Our target is SufE from Arachidicoccus, a cysteine desulfuration protein from a family that relays sulfur for iron-sulfur cluster assembly. The sequence may cover just one domain of it.

Target sequence: MKIDNIQDKIIEEFAQFSDKVHRIPYFRKLIQIGNDLEPIPKEELDKEHEVKTSKSNIWIKARLMNNRVFFTAESDNSISKGLVGLLLRVFSGNSPRDIINTHLYFLNEINMYERLNQDWVDDLLAIIQKIKLLSTKLQVLEITRSDMADAV

We start from a helical minibinder of 68 residues: SLKRIARLEAKAERLLDKQKDNGSLSEKEKKEYARALKELLKAGKKAGQEEEAKEFIEDLKEVYKAFQ

Predicted complex (target, then binder):
Amino acid sequence: MKIDNIQDKIIEEFAQFSDKVHRIPYFRKLIQIGNDLEPIPKEELDKEHEVKTSKSNIWIKARLMNNRVFFTAESDNSISKGLVGLLLRVFSGNSPRDIINTHLYFLNEINMYERLNQDWVDDLLAIIQKIKLLSTKLQVLEITRSDMADAV
Amino acid sequence: SLKRIARLEAKAERLLDKQKDNGSLSEKEKKEYARALKELLKAGKKAGQEEEAKEFIEDLKEVYKAFQ
């Protein structure tokens, strides 16, 4: 429900670009969204948090607090930063279960798949997969901590 | 005219699509890109649309760079 409200707000925000003729304003908006990301210090970028992508370098970190996952991200490409930034608007601050089970219908509604070529679509899908993987790992880790606490 | 501005903008966007799809432009296409931006600024100045043309060019350059 909260994730869907944010998806709907993004759809409204992108409605001004609904026809496919307005290519530059669409991508400029995406780049602007990426510029709002808080940078990760270079020394904190490591291989475990890399997303396997072809167009750029991307890192995503996640932490769990009070059954909510919070994400930070970095990239050396402004389109990739925009893609991650858009996804983090939807996902950050939600439970691992909600993140894992979300259908990202907004991507089709804002014509993201048509606006990007296949290589960029593959990278977008890799970012989504990484976010859900990190959320799954945090969910499993939280279960393990609970089991240990009960045993004590 | 406003029609010339629109034609130049469309040409520049088609070259952006080629850069997006191919990762590069041919030398001929690079010259066409540079010429289209120069003519767009000139056409914008003549039509009283200089700031609009400058904004379009800056946005185009930023998007173009992101797809290199």

The site on the target combines hydrophobic and charged side chains. Helices supply I24, F27, I31, I79 and W120, along with S78 and the arginines R23 and R28. Loops add V21, H22, N77, L116 and N117. The binder faces this surface with its first and third helices.

Every structure and outcome we discuss comes from prediction, and none from measurement. Each step mutates the current lead, the best design so far, and is compared with it.

## Step 1: D17E and K54E

We begin with D17E and K54E, and the pair is predicted to be tolerated, with no real change. In the first helix, E17 lies against the target's R23 and forms a salt bridge with it, as D17 does. Position 54 has no lasting contact with the target either way. The binder's E13 loses its salt bridge and hydrogen bond to R23, at no apparent net cost. We keep the starting design.

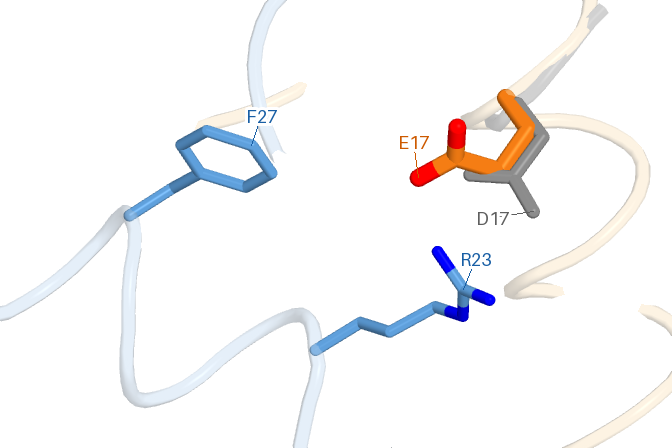
D17E beside the target's R23 and F27, with the old side chain in gray, the new one in orange and target residues in blue. These views use one predicted model apiece and draw its polar contacts as dashes; the discussion ignores those that don't recur across predictions.

## Step 2: E13V and K20L

Next come E13V and K20L, both in the first helix, and the predicted effect is strongly positive. V13 gives up the glutamate's contacts with the target's R23 and I24 and rests against H22. L20 loses the lysine's hydrogen bond to the target's R115 backbone, but keeps the F27 contact and the backbone hydrogen bond to N117, and now leans on R23 too.

Elsewhere, the binder's D21 gains a salt bridge to R23, V63 reaches I24 and F67 reaches L116, while D17 nestles less against R23. Leucine plausibly suits an aromatic ring and an arginine's hydrocarbon stem better than lysine does, though we cannot divide the credit between the mutations. Both go into the current lead.

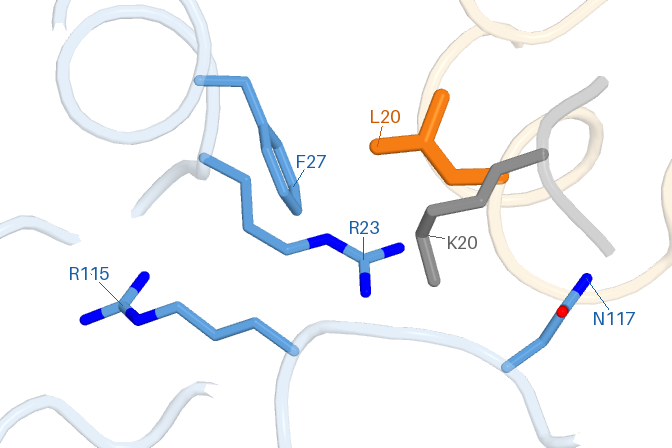
K20L with the target's R23, F27, R115 and N117.

## Step 3: E62Q

With E62Q, the design comes out far behind in the prediction. In the current lead, this third-helix glutamate touches the target's I31 and forms a salt bridge with R28. Glutamine keeps the first contact but loses the second, and the binder's F56 also comes away from I24. The two side chains have nearly the same shape, so the charge is probably what matters here.

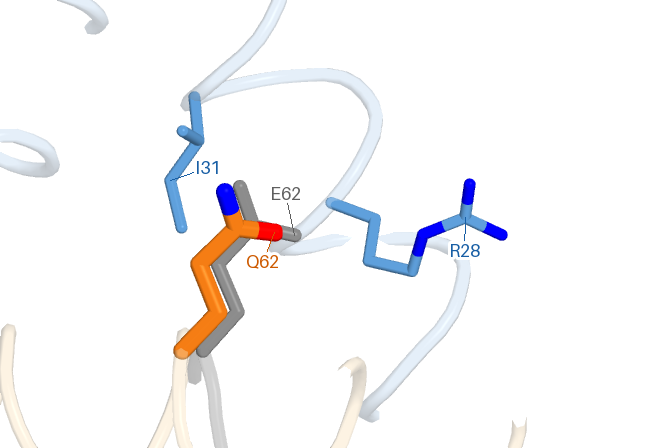
E62Q with the target's R28 and I31.

## Step 4: L20H and L60Q

Together, L20H and L60Q are predicted to be severely damaging. The binder's L20 normally lies against the target's R23 and F27, and L60 against I24. The variant cannot be placed reliably, so we have no new contacts to read. Making both helices more polar where they cover hydrophobic surface is a likely cause, but either mutation could be responsible.

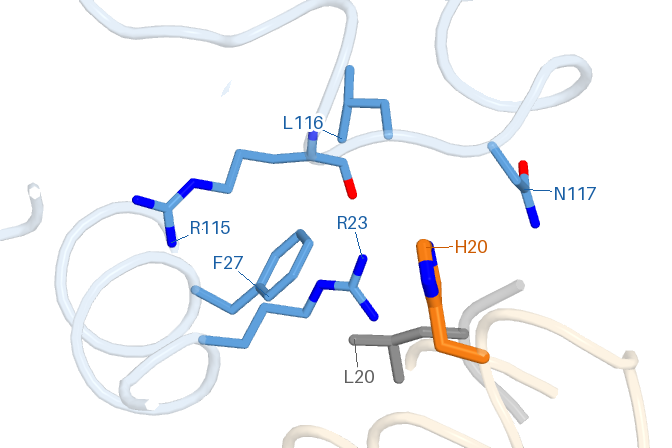
L20H with the target's R23, F27, R115, L116 and N117.

## Step 5: D17L and L60F

Now we try D17L with L60F, and the predicted effect is strongly negative. Again, no trustworthy arrangement of the complex emerges. Leucine cannot reproduce the salt bridge from the binder's D17 to the target's R23, and phenylalanine may be too bulky where L60 meets I24. Both remain guesses, since the mutations arrive together.

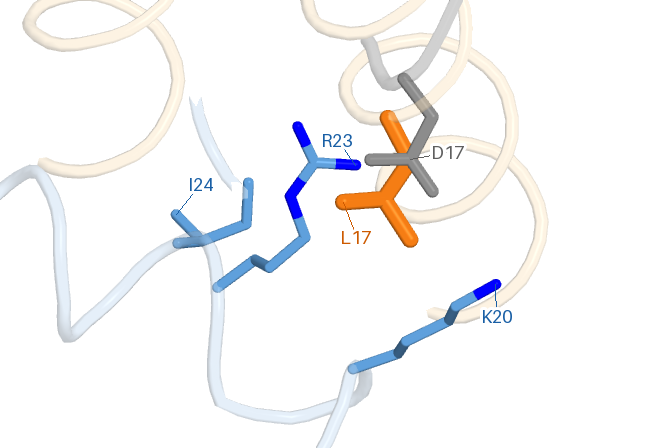
D17L with the target's K20, R23 and I24.

## Step 6: F67G

F67G puts the design far behind in the prediction. Near the end of the third helix, F67 sits among the target's F27, I79, L116 and W120. Glycine only grazes I79 and K55, and the binder's F56 loses I24 as well. Removing the ring presumably leaves this hydrophobic pocket empty, and glycine may also loosen the helix.

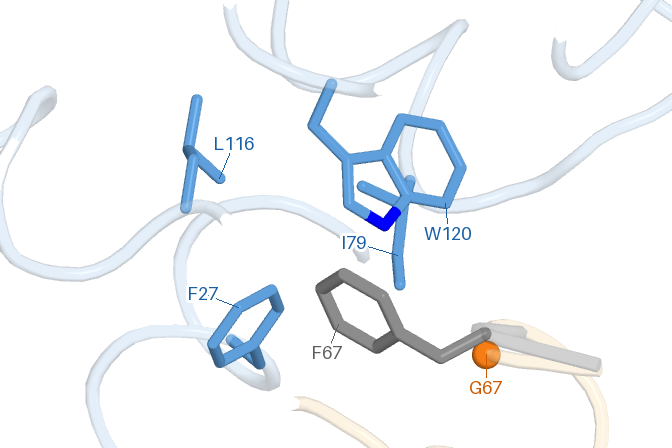
F67G with the target's F27, I79, L116 and W120.

## Step 7: D17N

The mutation D17N is predicted to be advantageous. Aspartate has a salt bridge and a backbone hydrogen bond with the target's R23. Asparagine still hydrogen bonds to R23, and adds a hydrogen bond to the backbone of the target's V21. Unlike a carboxylate, an amide can both donate and accept, which may let it serve the arginine and the neighboring loop at once. The current lead now carries V13, N17 and L20.

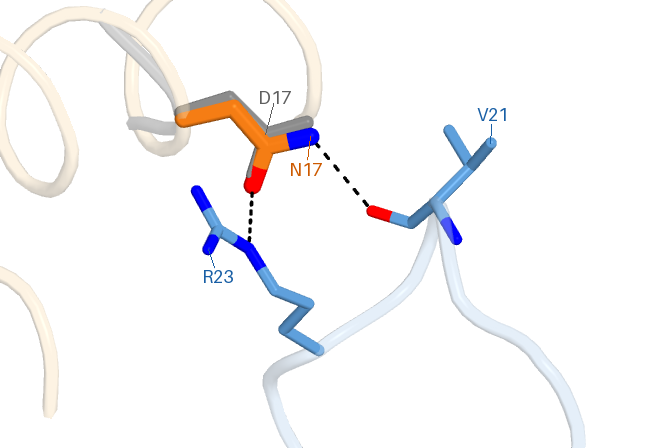
D17N with the target's V21 and R23.

## Step 8: D21K and G23F

Combining D21K and G23F is predicted to be highly damaging. The binder's D21 pairs with the target's R23, while the binder's G23, in a loop, just brushes the target's N117. The variant has no dependable placement. Lysine would put a positive charge beside an arginine, and phenylalanine could crowd the target or strain the loop, but we cannot separate these possibilities.

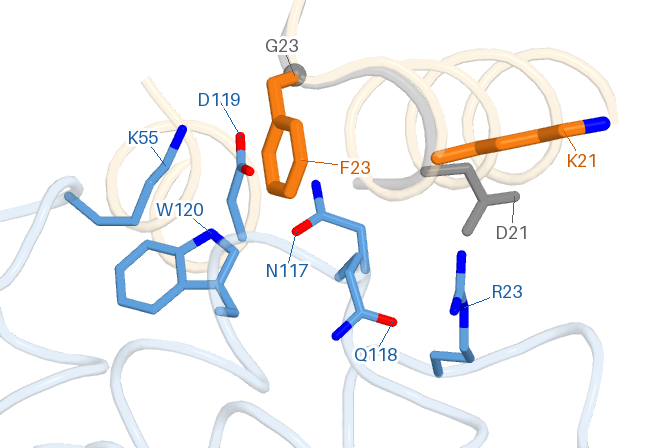
G23F and D21K, with the variant laid onto the earlier design's pose, beside the target's R23, K55, N117, Q118, D119 and W120.

## Step 9: F67E

For F67E, the predicted effect is negative. Glutamate keeps contact with the target's I79, forms a salt bridge with K55 and hydrogen bonds to W120. However, the ring's contacts with F27 and L116 disappear, as does the hydrogen bond from the binder's N17 to R23. The new polar partners may explain why the setback is milder than with glycine, yet they do not appear to replace a filled pocket.

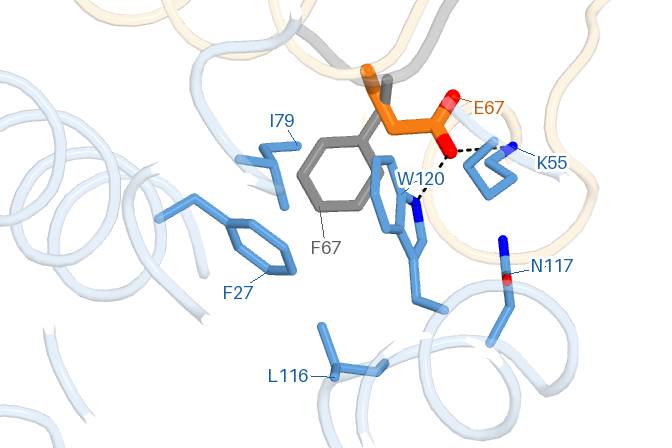
F67E with the target's F27, K55, I79, L116, N117 and W120.

## Step 10: E29D

E29D comes out level in the prediction. This position is in the binder's second helix, and neither side chain makes a persistent contact with the target. Shortening an acidic residue away from the interface seems to matter little, and the current lead stays as it is.

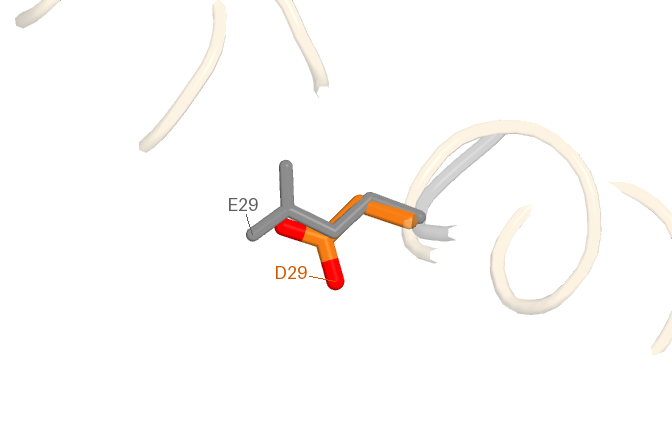
E29D, with no target residue close enough to be drawn.

## Step 11: A66L

We turn to A66L, which is predicted to be very damaging. In the third helix, A66 touches the target's I79 and makes a backbone hydrogen bond to N77. Leucine loses that bond and reaches F27, I79, L116 and W120, the pocket that F67 occupies in the current lead.

The whole binder shifts. Its V13 and N17 move onto the target's I24 and its F56 onto R28, while V13 leaves V21 and H22, and L20 leaves F27. So a residue can gain contacts while the design suffers. Alanine's small size probably lets both helices settle together.

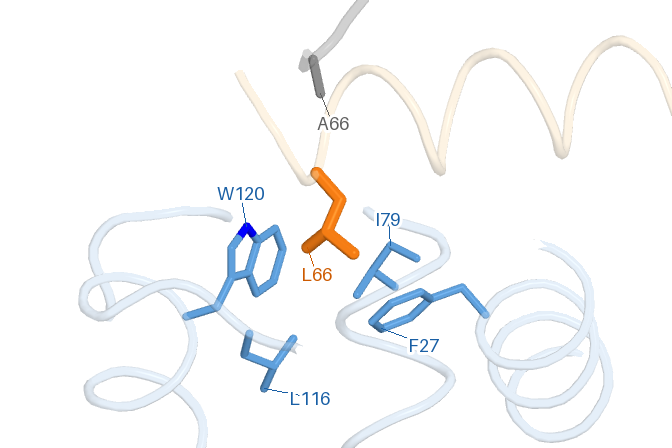
A66L, with the old binder laid onto the new pose, beside the target's F27, I79, L116 and W120.

## Step 12: D21E and V63Q

The variant with D21E and V63Q falls far behind in the prediction. Despite keeping its charge, E21 does not hold the salt bridge to the target's R23. Q63 retains valine's contacts with I24 and F27 and adds a hydrogen bond to the I24 backbone. Meanwhile, the binder's V13 loses V21 and H22, and its L16 loses I24. The longer side chains may be unsettling the first helix, though neither can be blamed individually.

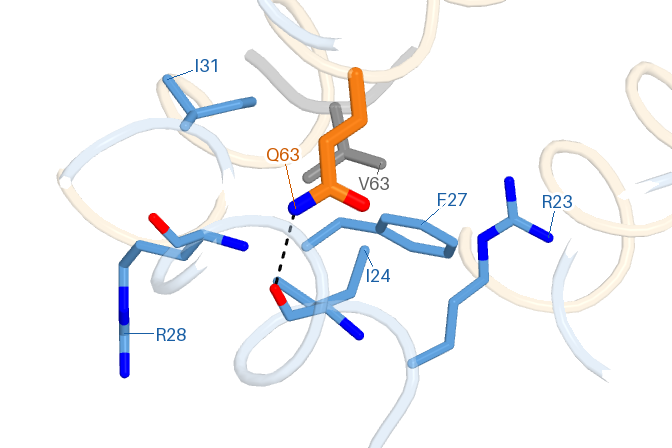
V63Q with the target's R23, I24, F27, R28 and I31.

## Step 13: D59E and F67Q

When D59E accompanies F67Q, the predicted effect is heavily negative. In the third helix, E59 preserves aspartate's packing and salt bridge with the target's R28. Q67 only skims I79 and W120, with F27 and L116 out of reach. The binder's A66 gains I31, and N17 loses its hydrogen bond to R23. Given the other replacements of F67, the missing ring is the likelier cause, although D59E may contribute.

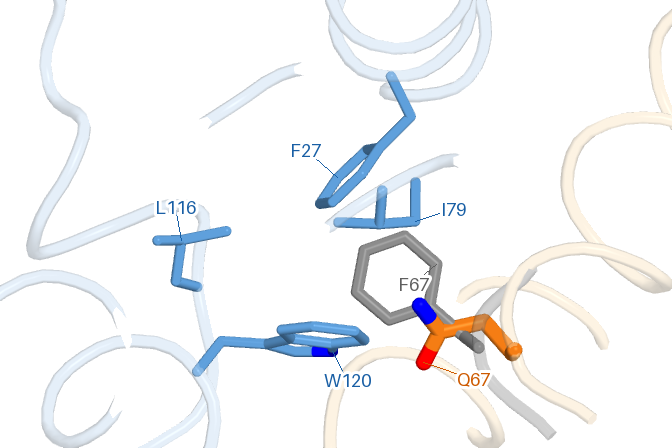
F67Q with the target's F27, I79, L116 and W120.

## Step 14: V13W and L20Q

V13W and L20Q are jointly predicted to do major damage. In the current lead, V13 fits against the target's V21 and H22, and L20 against R23 and F27. With both replaced, the position of the binder becomes uncertain. Tryptophan may be too large beside the loop, or glutamine too polar beside F27, and this step cannot tell us which.

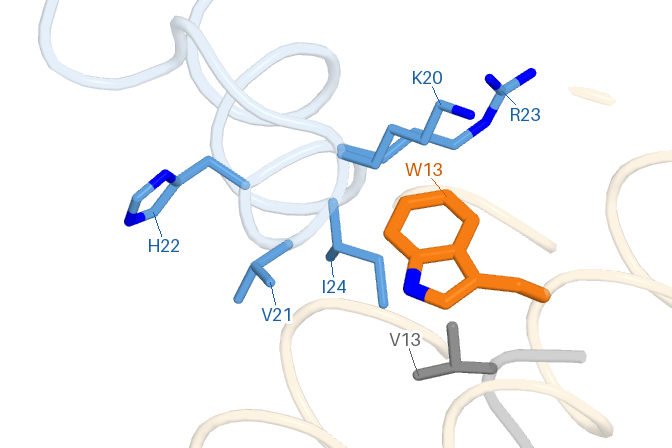
V13W with the target's K20, V21, H22, R23 and I24.

## Step 15: D59N

D59N is predicted to be tolerated, leaving things about even. Asparagine still lies against the target's R28, with a hydrogen bond in place of the salt bridge. Compare E62Q, where removing a charge facing the same arginine is costly. At position 59, a neutral polar partner seems sufficient, perhaps because E62 remains. With no gain, we retain D59.

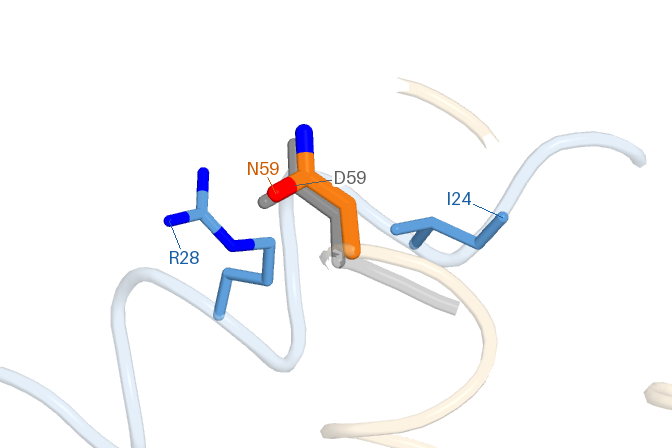
D59N with the target's I24 and R28.

## Step 16: F56V

With F56V, the design comes out behind in the prediction. The phenylalanine, in the third helix, rests on the target's I24, whereas valine makes no lasting contact. The binder's V13 also loses V21, and a new hydrogen bond from its E9 to the target's H22 does not compensate. Valine is hydrophobic, but apparently too short to span the gap.

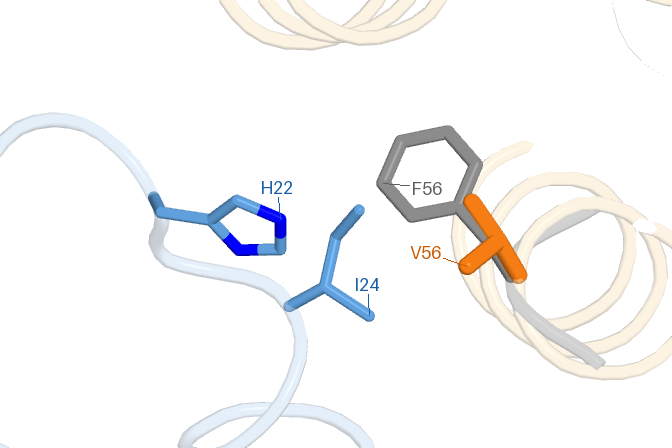
F56V with the target's H22 and I24.

## Step 17: N17Q

The predicted effect of N17Q is sharply negative. Asparagine hydrogen bonds to the target's R23 and V21 backbone, while the glutamine variant cannot be positioned with any certainty. The extra methylene may carry the amide past its partners. Still, the similarly long glutamate is tolerated in step 1, with different neighbors, so length alone is an incomplete explanation.

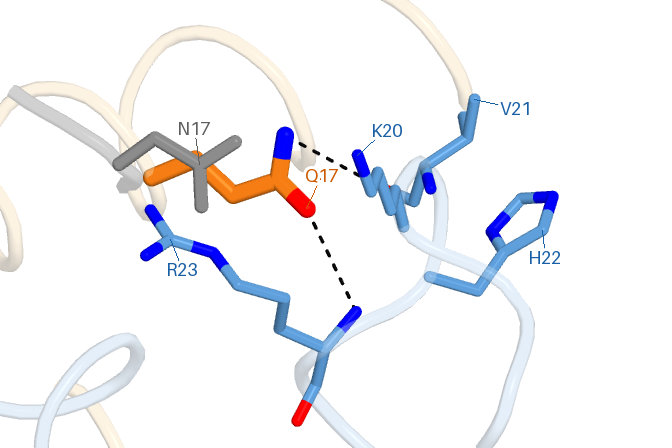
N17Q with the target's K20, V21, H22 and R23.

## Step 18: D21Y

D21Y is predicted to be deeply damaging. Tyrosine gives up the salt bridge to the target's R23 and makes only glancing contact with N117. The binder's N17 loses its hydrogen bond to R23, and L20 no longer leans on that arginine. This suggests that D21 helps hold R23 where its other partners can use it.

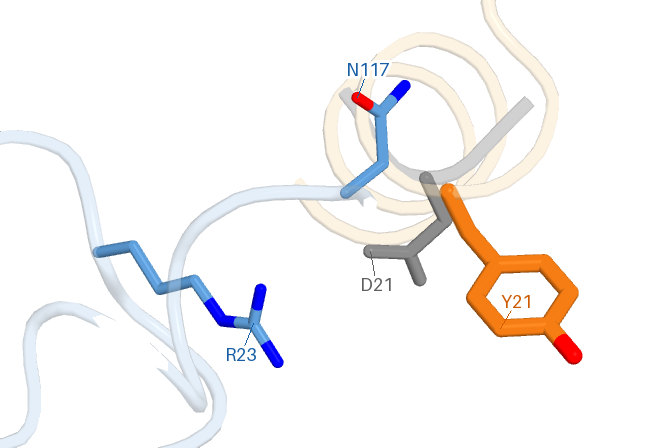
D21Y with the target's R23 and N117.

## What this target wants

The best design overall is the one from step 7, carrying E13V, K20L and D17N. It comes out far ahead of the start, and its interface is predicted with confidence.

Final sequence: SLKRIARLEAKAVRLLNKQLDNGSLSEKEKKEYARALKELLKAGKKAGQEEEAKEFIEDLKEVYKAFQ

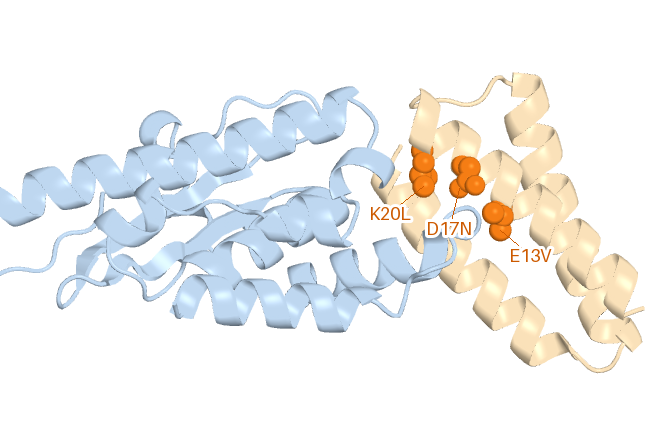
The whole final complex, with the target in pale blue, the binder in pale orange and the side chains that differ from the start as orange spheres.

The predictions favor hydrophobic cover over the middle of the site. The binder's F67 fills the pocket of F27, I79, L116 and W120, and F56 supplies the reach to I24. L16, L20, L60 and V63 complete the cover over the target's I24 and F27, with V13 against V21 and H22, although none of these is tested alone. Position 66 does better small, as alanine beside the target's N77 and I79.

Around that core, the predictions favor specific partners for the arginines. For the target's R23, these are a short acid at binder position 21 and an asparagine at 17, which also reaches the V21 backbone. For R28, they are a charged glutamate at 62 and either aspartate or asparagine at 59.

They argue against removing the rings at 56 and 67, enlarging 66, neutralizing 62, lengthening the amide at 17 or putting a bulky ring at 21. Polar replacements at 20, 60 and 63 also look risky, though that evidence comes only from paired mutations.